Nanobody design against the twitching motility protein PilT

The target, PilT from Clostridia (possibly a single domain): MVKLISGKMGSGKTKRIIQLANEAMEKSAGHVVFIDDDKRHMYDLKHDLRFISMADYPVTSISEFLGFVCGVISNDYDIEHIFIDGLCKVMDCKVTQTPEFVSKLEEISKRYDISFIATISCDELPSELDGYLI

The starting nanobody, numbered sequentially along its chain: QVQLQESGGGSVQAGGSLKLSCAASGRTLSSYSIGWFRQAPGQDREFVATISPIDITTYADSVKGRFTISRDNAKNTGYLQMNSLKPEDTAVYYCAASTDFDIEYEEYVDYWGQGTQVTVSS

The predicted pose of the binder on its target:
């Protein structure tokens, strides 16, 4: 499955996705990965969760980020959940490009049986994505 | 305001099954945890099951393996499938909703349903 949390900057999306990631760590049998644009929130997460800061990697496009995610998955077949804080920041993309990316995440989710939960900072979410909102 | 309405309660013999529904109106439940609690006569209300917005489930030990919680966000409805029912499952069952992911405690519940009676006879 793919789920999205949207809203303006400062609307509590990061706090919400961190809470959901920590709940998933407590209750999941498999592994949990959390991807953020930097390390600011690393210490708010349970310590045995796999934290990835995209600031550590030269990823600057949607297609590079998709390749990165596939690399993470190929190295760990026990992943159940991947959390992405700041989807447009980690991909360096505009909100209008997110429907195409979410479609690719759904394909990956079905192929590998992985749940994706992501935040998107925006004033107005593309309407194609309304069905993914939590 | 969210209004919750339970249905599907009734009488069944031990070993039987029932499916409870919790229909919401006023707001969509997609961002909420949905829970079920129950209260037998003379007892405190106790936690039964919860499902998070990302479909992570938790069950009380007394129902684990027999009950299954689920949700359908398109229908704005939560469900509790109850199998292998025992007389000790006899209670009023309450639907609960909260924005807090730790709904296992009733002080974190934002909205309650009216309750539906489940009676399991020997």
């Amino acid at each position: 499955m793919v789920k999205l949390i949207s809203g303006k900057m400062g609307s509590g999306k990061t706090k919400r996705i961190i809470q959901l990631a920590n709940e998933a760590m407590e209750k999941s049998a498999g592994h949990v990965v959390f991807i953020d644009d930097d390390k600011r929130h690393m210490y708010d997460l349970k310590h045995d969760l796999r934290f990835i800061s995209m600031a550590d990697y030269p990823v600057t496009s949607i297609s590079e980020f998709l390749g990165f995610v596939c690399g993470v998955i190929s190295n760990d077949y026990d992943i159940e959940h991947i959390f992405i804080d700041g989807l447009c920041k980690v991909m360096d993309c505009k909100v209008t490009q997110t429907p195409e990316f979410v479609s690719k995440l759904e394909e990956i989710s079905k192929r590998y049986d992985i749940s994706f939960i992501a935040t998107i900072s925006c004033d107005e979410l593309p309407s194609e994505l309304d069905g993914y909102l939590i | 305001q969210v209004q919750l309405q339970e249905s599907g309660g009734g009488s069944v013999q031990a070993g039987g099954s029932l499916k409870l529904s919790c229909a919401a109106s006023g707001r969509t439940l997609s961002s909420y945890s949905i829970g079920w609690f129950r209260q037998a006569p003379g007892q405190d209300r106790e936690f039964v099951a919860t499902i998070s917005p990302i479909d992570i489930t938790t069950y009380a030990d007394s129902v684990k393996g027999r009950f299954t919680i689920s949700r359908d966000n398109a229908k704005n409805t939560g469900y509790l499938q109850m199998n292998s029912l025992k007389p000790e499952d006899t209670a009023v069952y309450y639907c609960a909703a909260s924005t807090d992911f730790d709904i296992e405690y009733e002080e974190y519940v934002d909205y309650w349903g009216q309750g539906t009676q489940v009676t399991v006879s020997s």

Every structure and binding outcome here is a computed prediction, not an experimental measurement.

1. How does the nanobody respond to Ile54Ala + Thr58Gln? Prediction: binding is weaker. In CDR2, Ile54 rests against the target's Met1, Leu20, Phe83 and Ile117, while Thr58 hydrogen-bonds to its Lys27. The variant cannot be placed reliably. Alanine probably underfills that hydrophobic patch, though either replacement could be responsible.

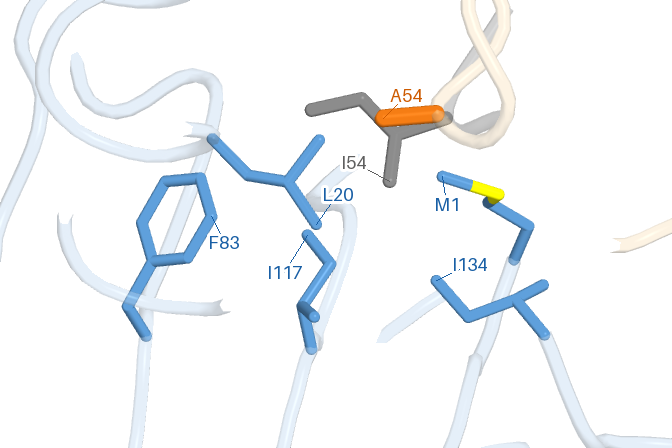
Ile54Ala overlaid on the earlier pose near Met1, Leu20, Phe83 and Ile117, with the old side chain gray, the new orange and target residues blue. The close-ups each come from a single predicted structure, whose polar contacts are dashed; the text goes by what most predictions agree on, which may be fewer bonds.

2. What does Pro53Leu do in CDR2? Prediction: it is deleterious. Pro53 lies against the target's Ile134, and with leucine the binding pose becomes uncertain. Both are nonpolar, so proline's compact, loop-stiffening ring may be what matters.

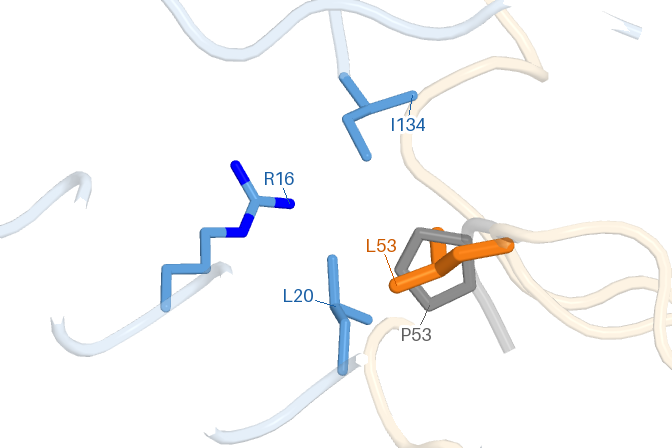
Pro53Leu beside the target's Arg16, Leu20 and Ile134.

3. What follows from Ser52Tyr + Ile54Arg? Prediction: binding is reduced. Ser52 only grazes the target's Glu23, while Ile54 occupies the hydrophobic patch. No dependable pose emerges. Burying arginine's charge could be costly, as could tyrosine's bulk; this trial cannot separate them.

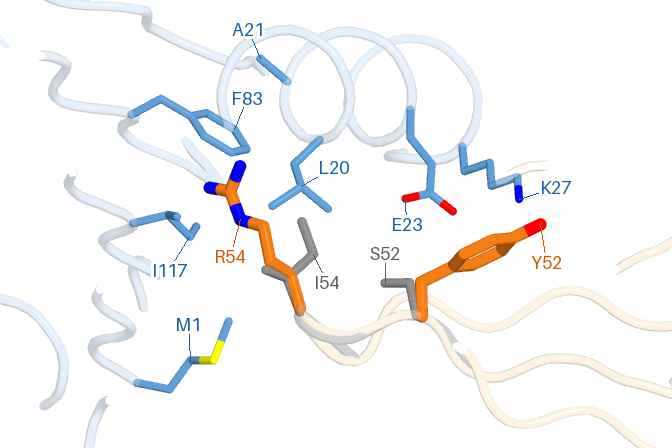
Ser52Tyr + Ile54Arg overlaid on the earlier pose near the target's Met1, Leu20, Glu23 and Phe83.

4. Does Asp110Glu in CDR3 matter? Prediction: it is beneficial, and is carried forward. Neither side chain makes lasting contact with the target. Elsewhere, the nanobody's Asp102 comes close to the target's Glu26, pairing like charges. The contacts do not explain the gain.

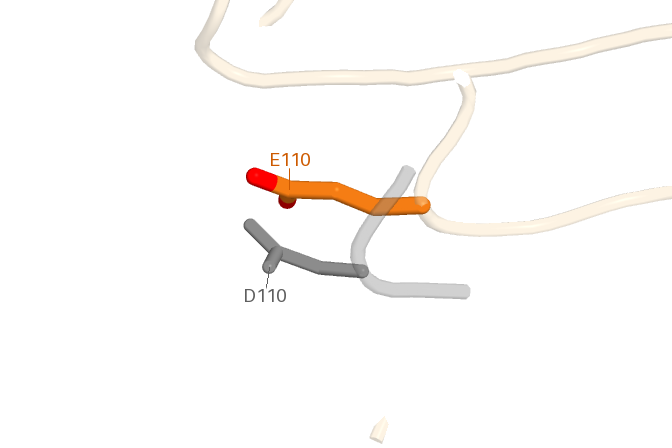
Asp110Glu, with no target residue near enough to draw.

5. What about reversing a CDR2 charge with Asp55Arg? Prediction: binding is much weaker. Asp55 brushes the target's Met1 and Lys3, and the arginine variant has no trustworthy placement. A positive charge near Lys3 may be repelled.

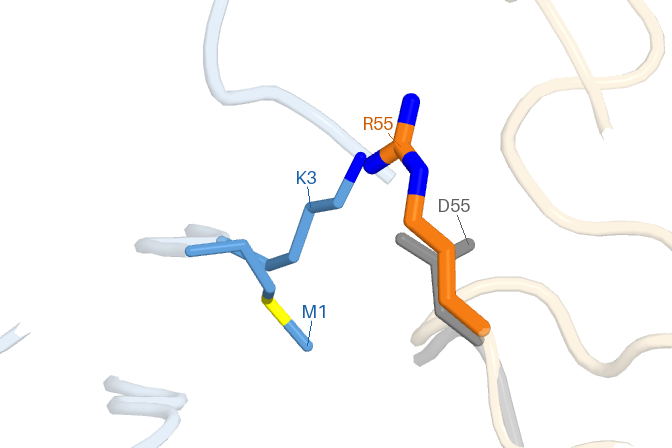
Asp55Arg overlaid on the earlier pose beside the target's Met1 and Lys3.

6. How does Thr99Val fare in CDR3? Prediction: binding is essentially unchanged, and the replacement is not kept. Both residues hydrogen-bond to the target's Arg16 through their backbone, which suggests that threonine's hydroxyl is dispensable.

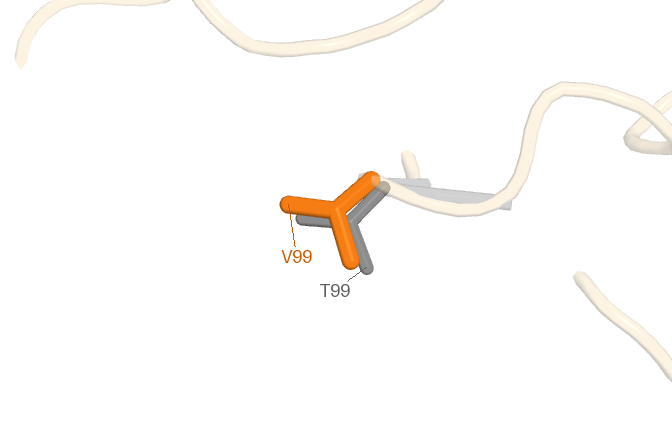
Thr99Val, with no target residue near enough to draw.

7. What happens with Ser31Pro + Thr99Leu? Prediction: binding is improved, making this the best design so far. Both positions keep their backbone hydrogen bonds to the target's Arg16, and Pro31 in CDR1 also leans on its Ile134. That nonpolar contact may help, but neither replacement can be credited alone.

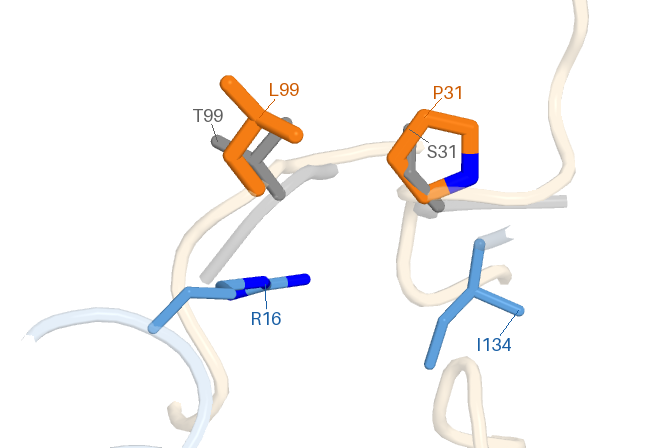
Ser31Pro + Thr99Leu with the target's Arg16 and Ile134.

8. Where does Ile56Trp + Phe101Arg lead? Prediction: the pair is strongly deleterious. Ile56 in CDR2 meets the target's Ala24, Lys27 and His81, while Phe101 in CDR3 covers its Gln19 and Glu23. The variant's pose is unresolved. Tryptophan may crowd its site, or arginine may be a poor substitute for a nonpolar ring.

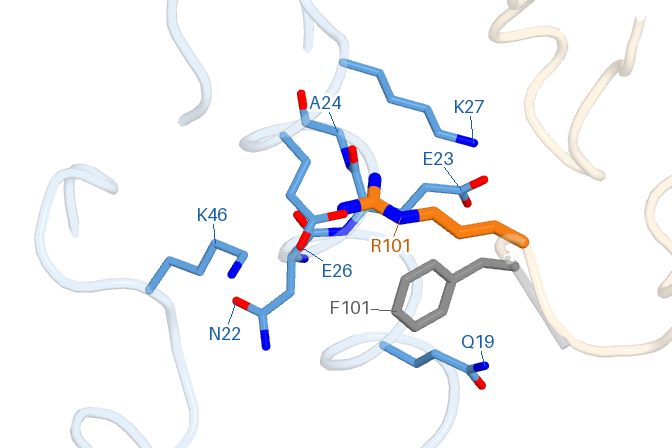
Phe101Arg overlaid on the earlier pose near the target's Gln19, Glu23, Glu26 and Lys27.

9. What does Ser52His do by itself? Prediction: binding is sharply reduced. Serine makes only glancing contact with the target's Glu23, yet histidine leaves the complex without a reliable pose. There may be no room for a ring here, which would also fit the earlier tyrosine variant.

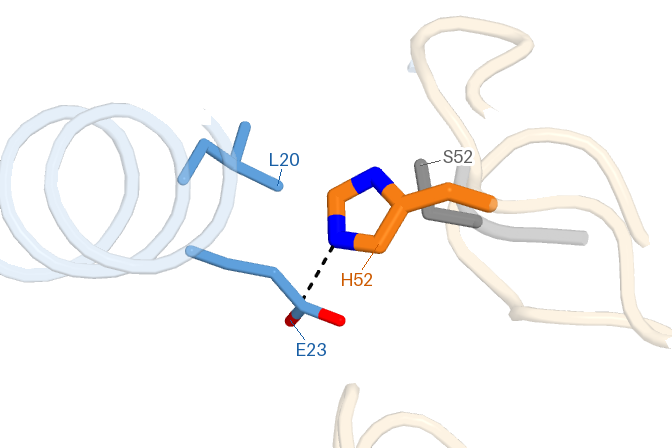
Ser52His beside the target's Leu20 and Glu23.

10. How does Pro31Ser + Pro53Thr compare? Prediction: it is far inferior by the score. Both prolines touch the target's Ile134; Pro31 also bonds to Arg16 through its backbone, and Pro53 reaches Leu20. Without them, placement is uncertain. Looser loops could be the cause, with either position contributing.

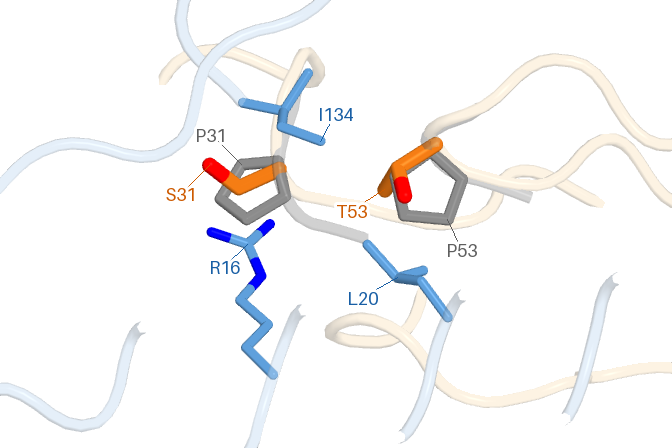
Pro31Ser + Pro53Thr near the target's Arg16, Leu20 and Ile134.

11. What is the effect of Phe101Leu? Prediction: binding is much stronger, and this becomes the best design so far. Leucine retains contact with the target's Gln19 and Glu23 and adds Leu20. Glu23 also gains a hydrogen bond from the nanobody's Ser52 and contact with its Ile56. The smaller side chain seems to let both loops settle against the target's helix.

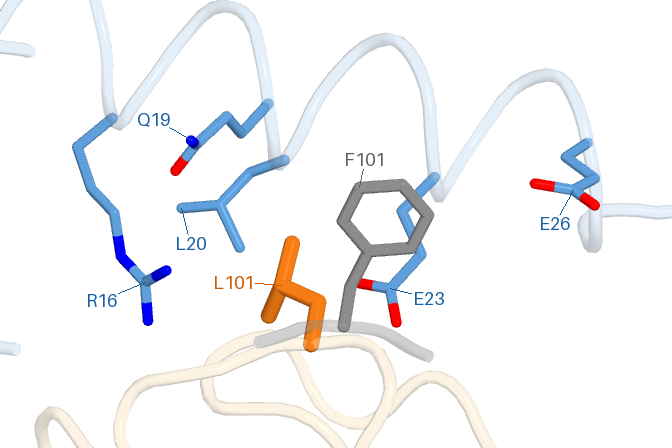
Phe101Leu beside the target's Gln19, Leu20 and Glu23.

12. How much difference does Ile54Val make? Prediction: it is computed to be highly unfavorable. Valine still touches the target's Met1, Leu20 and Ile117 but no longer reaches Phe83. Although just one carbon smaller, it apparently leaves the patch underfilled, as alanine may have done.

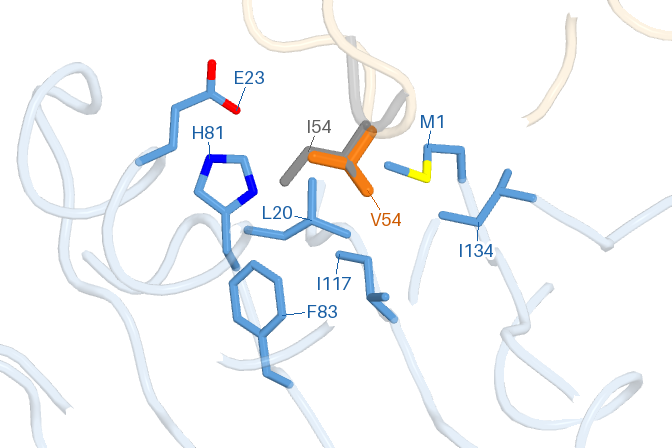
Ile54Val among the target's Met1, Leu20, Phe83 and Ile117.

13. What comes of Ser52Ala? Prediction: binding is greatly reduced. Alanine cannot make serine's hydrogen bond to the target's Glu23, and the nanobody's Ile56 loses contact with that glutamate too. Together with histidine, this suggests that position 52 needs both small size and a hydrogen-bond donor.

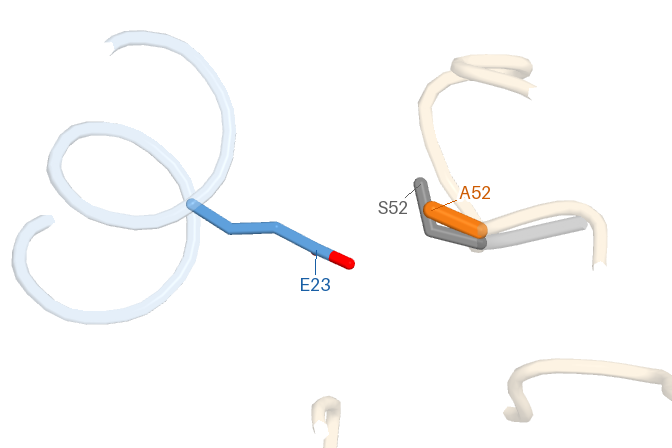
Ser52Ala beside the target's Glu23.

14. What does Pro53Thr + Leu101Pro bring? Prediction: binding is far weaker. Pro53 adjoins the target's Ile134, and Leu101 spans its Gln19, Leu20 and Glu23. The variant yields no dependable pose. Threonine may loosen CDR2, or proline may distort CDR3 and shorten its reach.

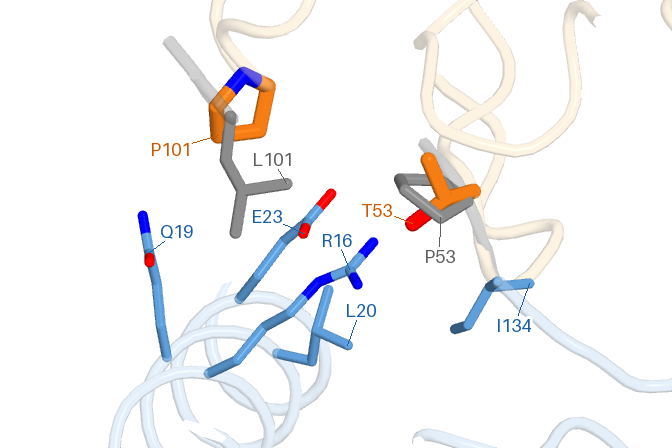
Pro53Thr + Leu101Pro near the target's Gln19, Leu20, Glu23 and Ile134.

15. How does Pro53Leu + Leu99Tyr turn out? Prediction: the combination is markedly deleterious. Neither Pro53's contact with the target's Ile134 nor position 99's backbone bond to its Arg16 can be followed, since the new pose is unreliable. Pro53Leu was already unfavorable alone, so tyrosine's role remains unclear.

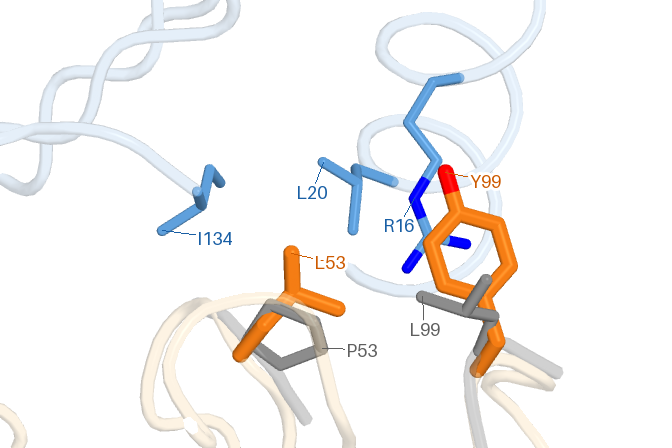
Pro53Leu + Leu99Tyr near the target's Arg16, Leu20 and Ile134.

16. What about Pro31Ser on its own? Prediction: it is roughly neutral, and Pro31 stays. Serine preserves the backbone bond to the target's Arg16 and exchanges nonpolar contact with Ile134 for a hydrogen bond to that residue's backbone. This points toward Pro53Thr in trial 10's loss, and possibly Thr99Leu in trial 7's gain, although the surrounding sequence has since changed.

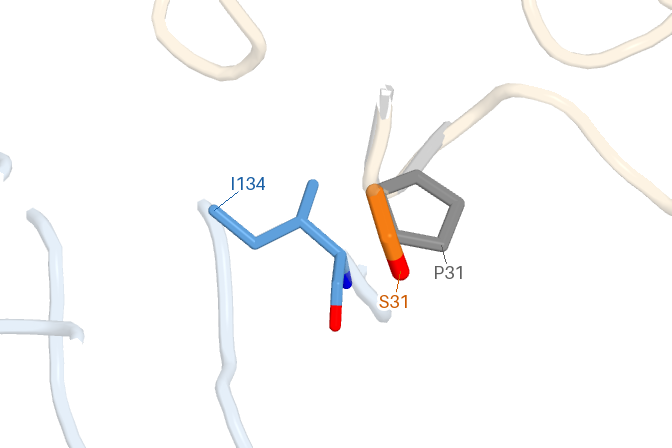
Pro31Ser beside the target's Ile134.

17. What does Asp102Arg change in CDR3? Prediction: it is computed to be favorable, and joins the best design so far. Neither residue touches the target consistently. Asp102 approached the target's Glu26 in trial 4, so relief of charge repulsion is plausible, but no direct contact accounts for the gain.

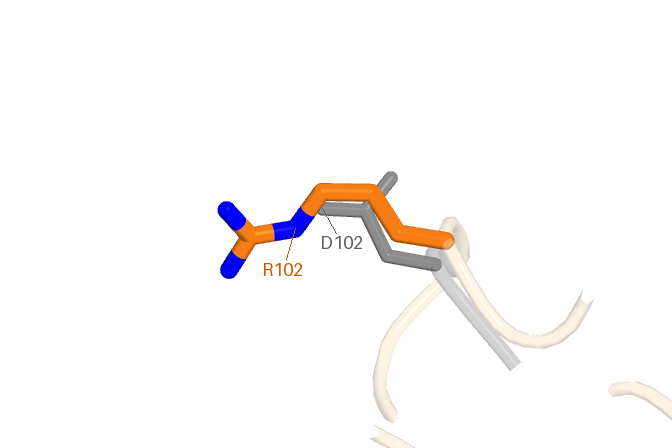
Asp102Arg, with no target residue near enough to draw.

18. How does Leu101Ile perform? Prediction: binding is much weaker. Isoleucine keeps contact with the target's Glu23 but loses Gln19 and Leu20, and the nanobody's Ser52 no longer bonds to Glu23. The two side chains are the same size, so branching nearer the backbone probably spoils the fit.

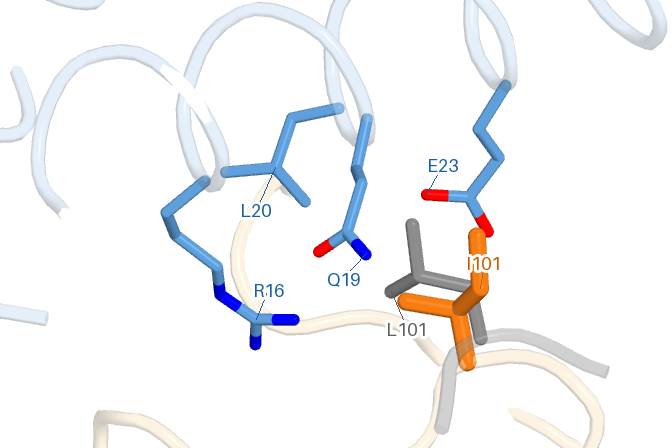
Leu101Ile beside the target's Gln19, Leu20 and Glu23.

The best design overall comes from trial 17 and carries Ser31Pro + Thr99Leu + Phe101Leu + Asp102Arg + Asp110Glu. Its interface is modelled with confidence, and its predicted binding is far stronger than the starting nanobody's.

Final sequence: QVQLQESGGGSVQAGGSLKLSCAASGRTLSPYSIGWFRQAPGQDREFVATISPIDITTYADSVKGRFTISRDNAKNTGYLQMNSLKPEDTAVYYCAASLDLRIEYEEYVEYWGQGTQVTVSS

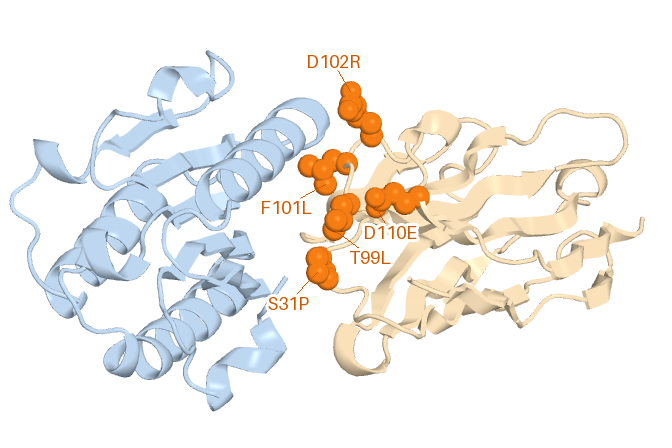
The final complex, with the target pale blue, the nanobody pale orange and side chains differing from the start as orange spheres.

The predictions favor a closely fitted nonpolar core. The nanobody's Ile54 fills the patch formed by the target's Met1, Leu20, Phe83 and Ile117, flanked by Pro53 against Leu20 and Ile134, and Ile56 against Glu23, Ala24, Lys27 and His81. Along the target's helix, leucine suits nanobody position 101 better than phenylalanine or isoleucine, and small, polar Ser52 supplies a hydrogen bond to Glu23.

Around this core, nanobody positions 31 and 99 bond to the target's Arg16 through their backbones and allow some side-chain variety. The nanobody's Ser30 bonds to the backbone of the target's Leu133, and its Glu104 forms a salt bridge with Lys27, though neither was varied. Arg102 and Glu110 are favored without lasting target contacts.

The predictions argue against shrinking Ile54, replacing Pro53, giving position 52 a ring or removing its hydroxyl, and putting arginine at position 55 near the target's Lys3.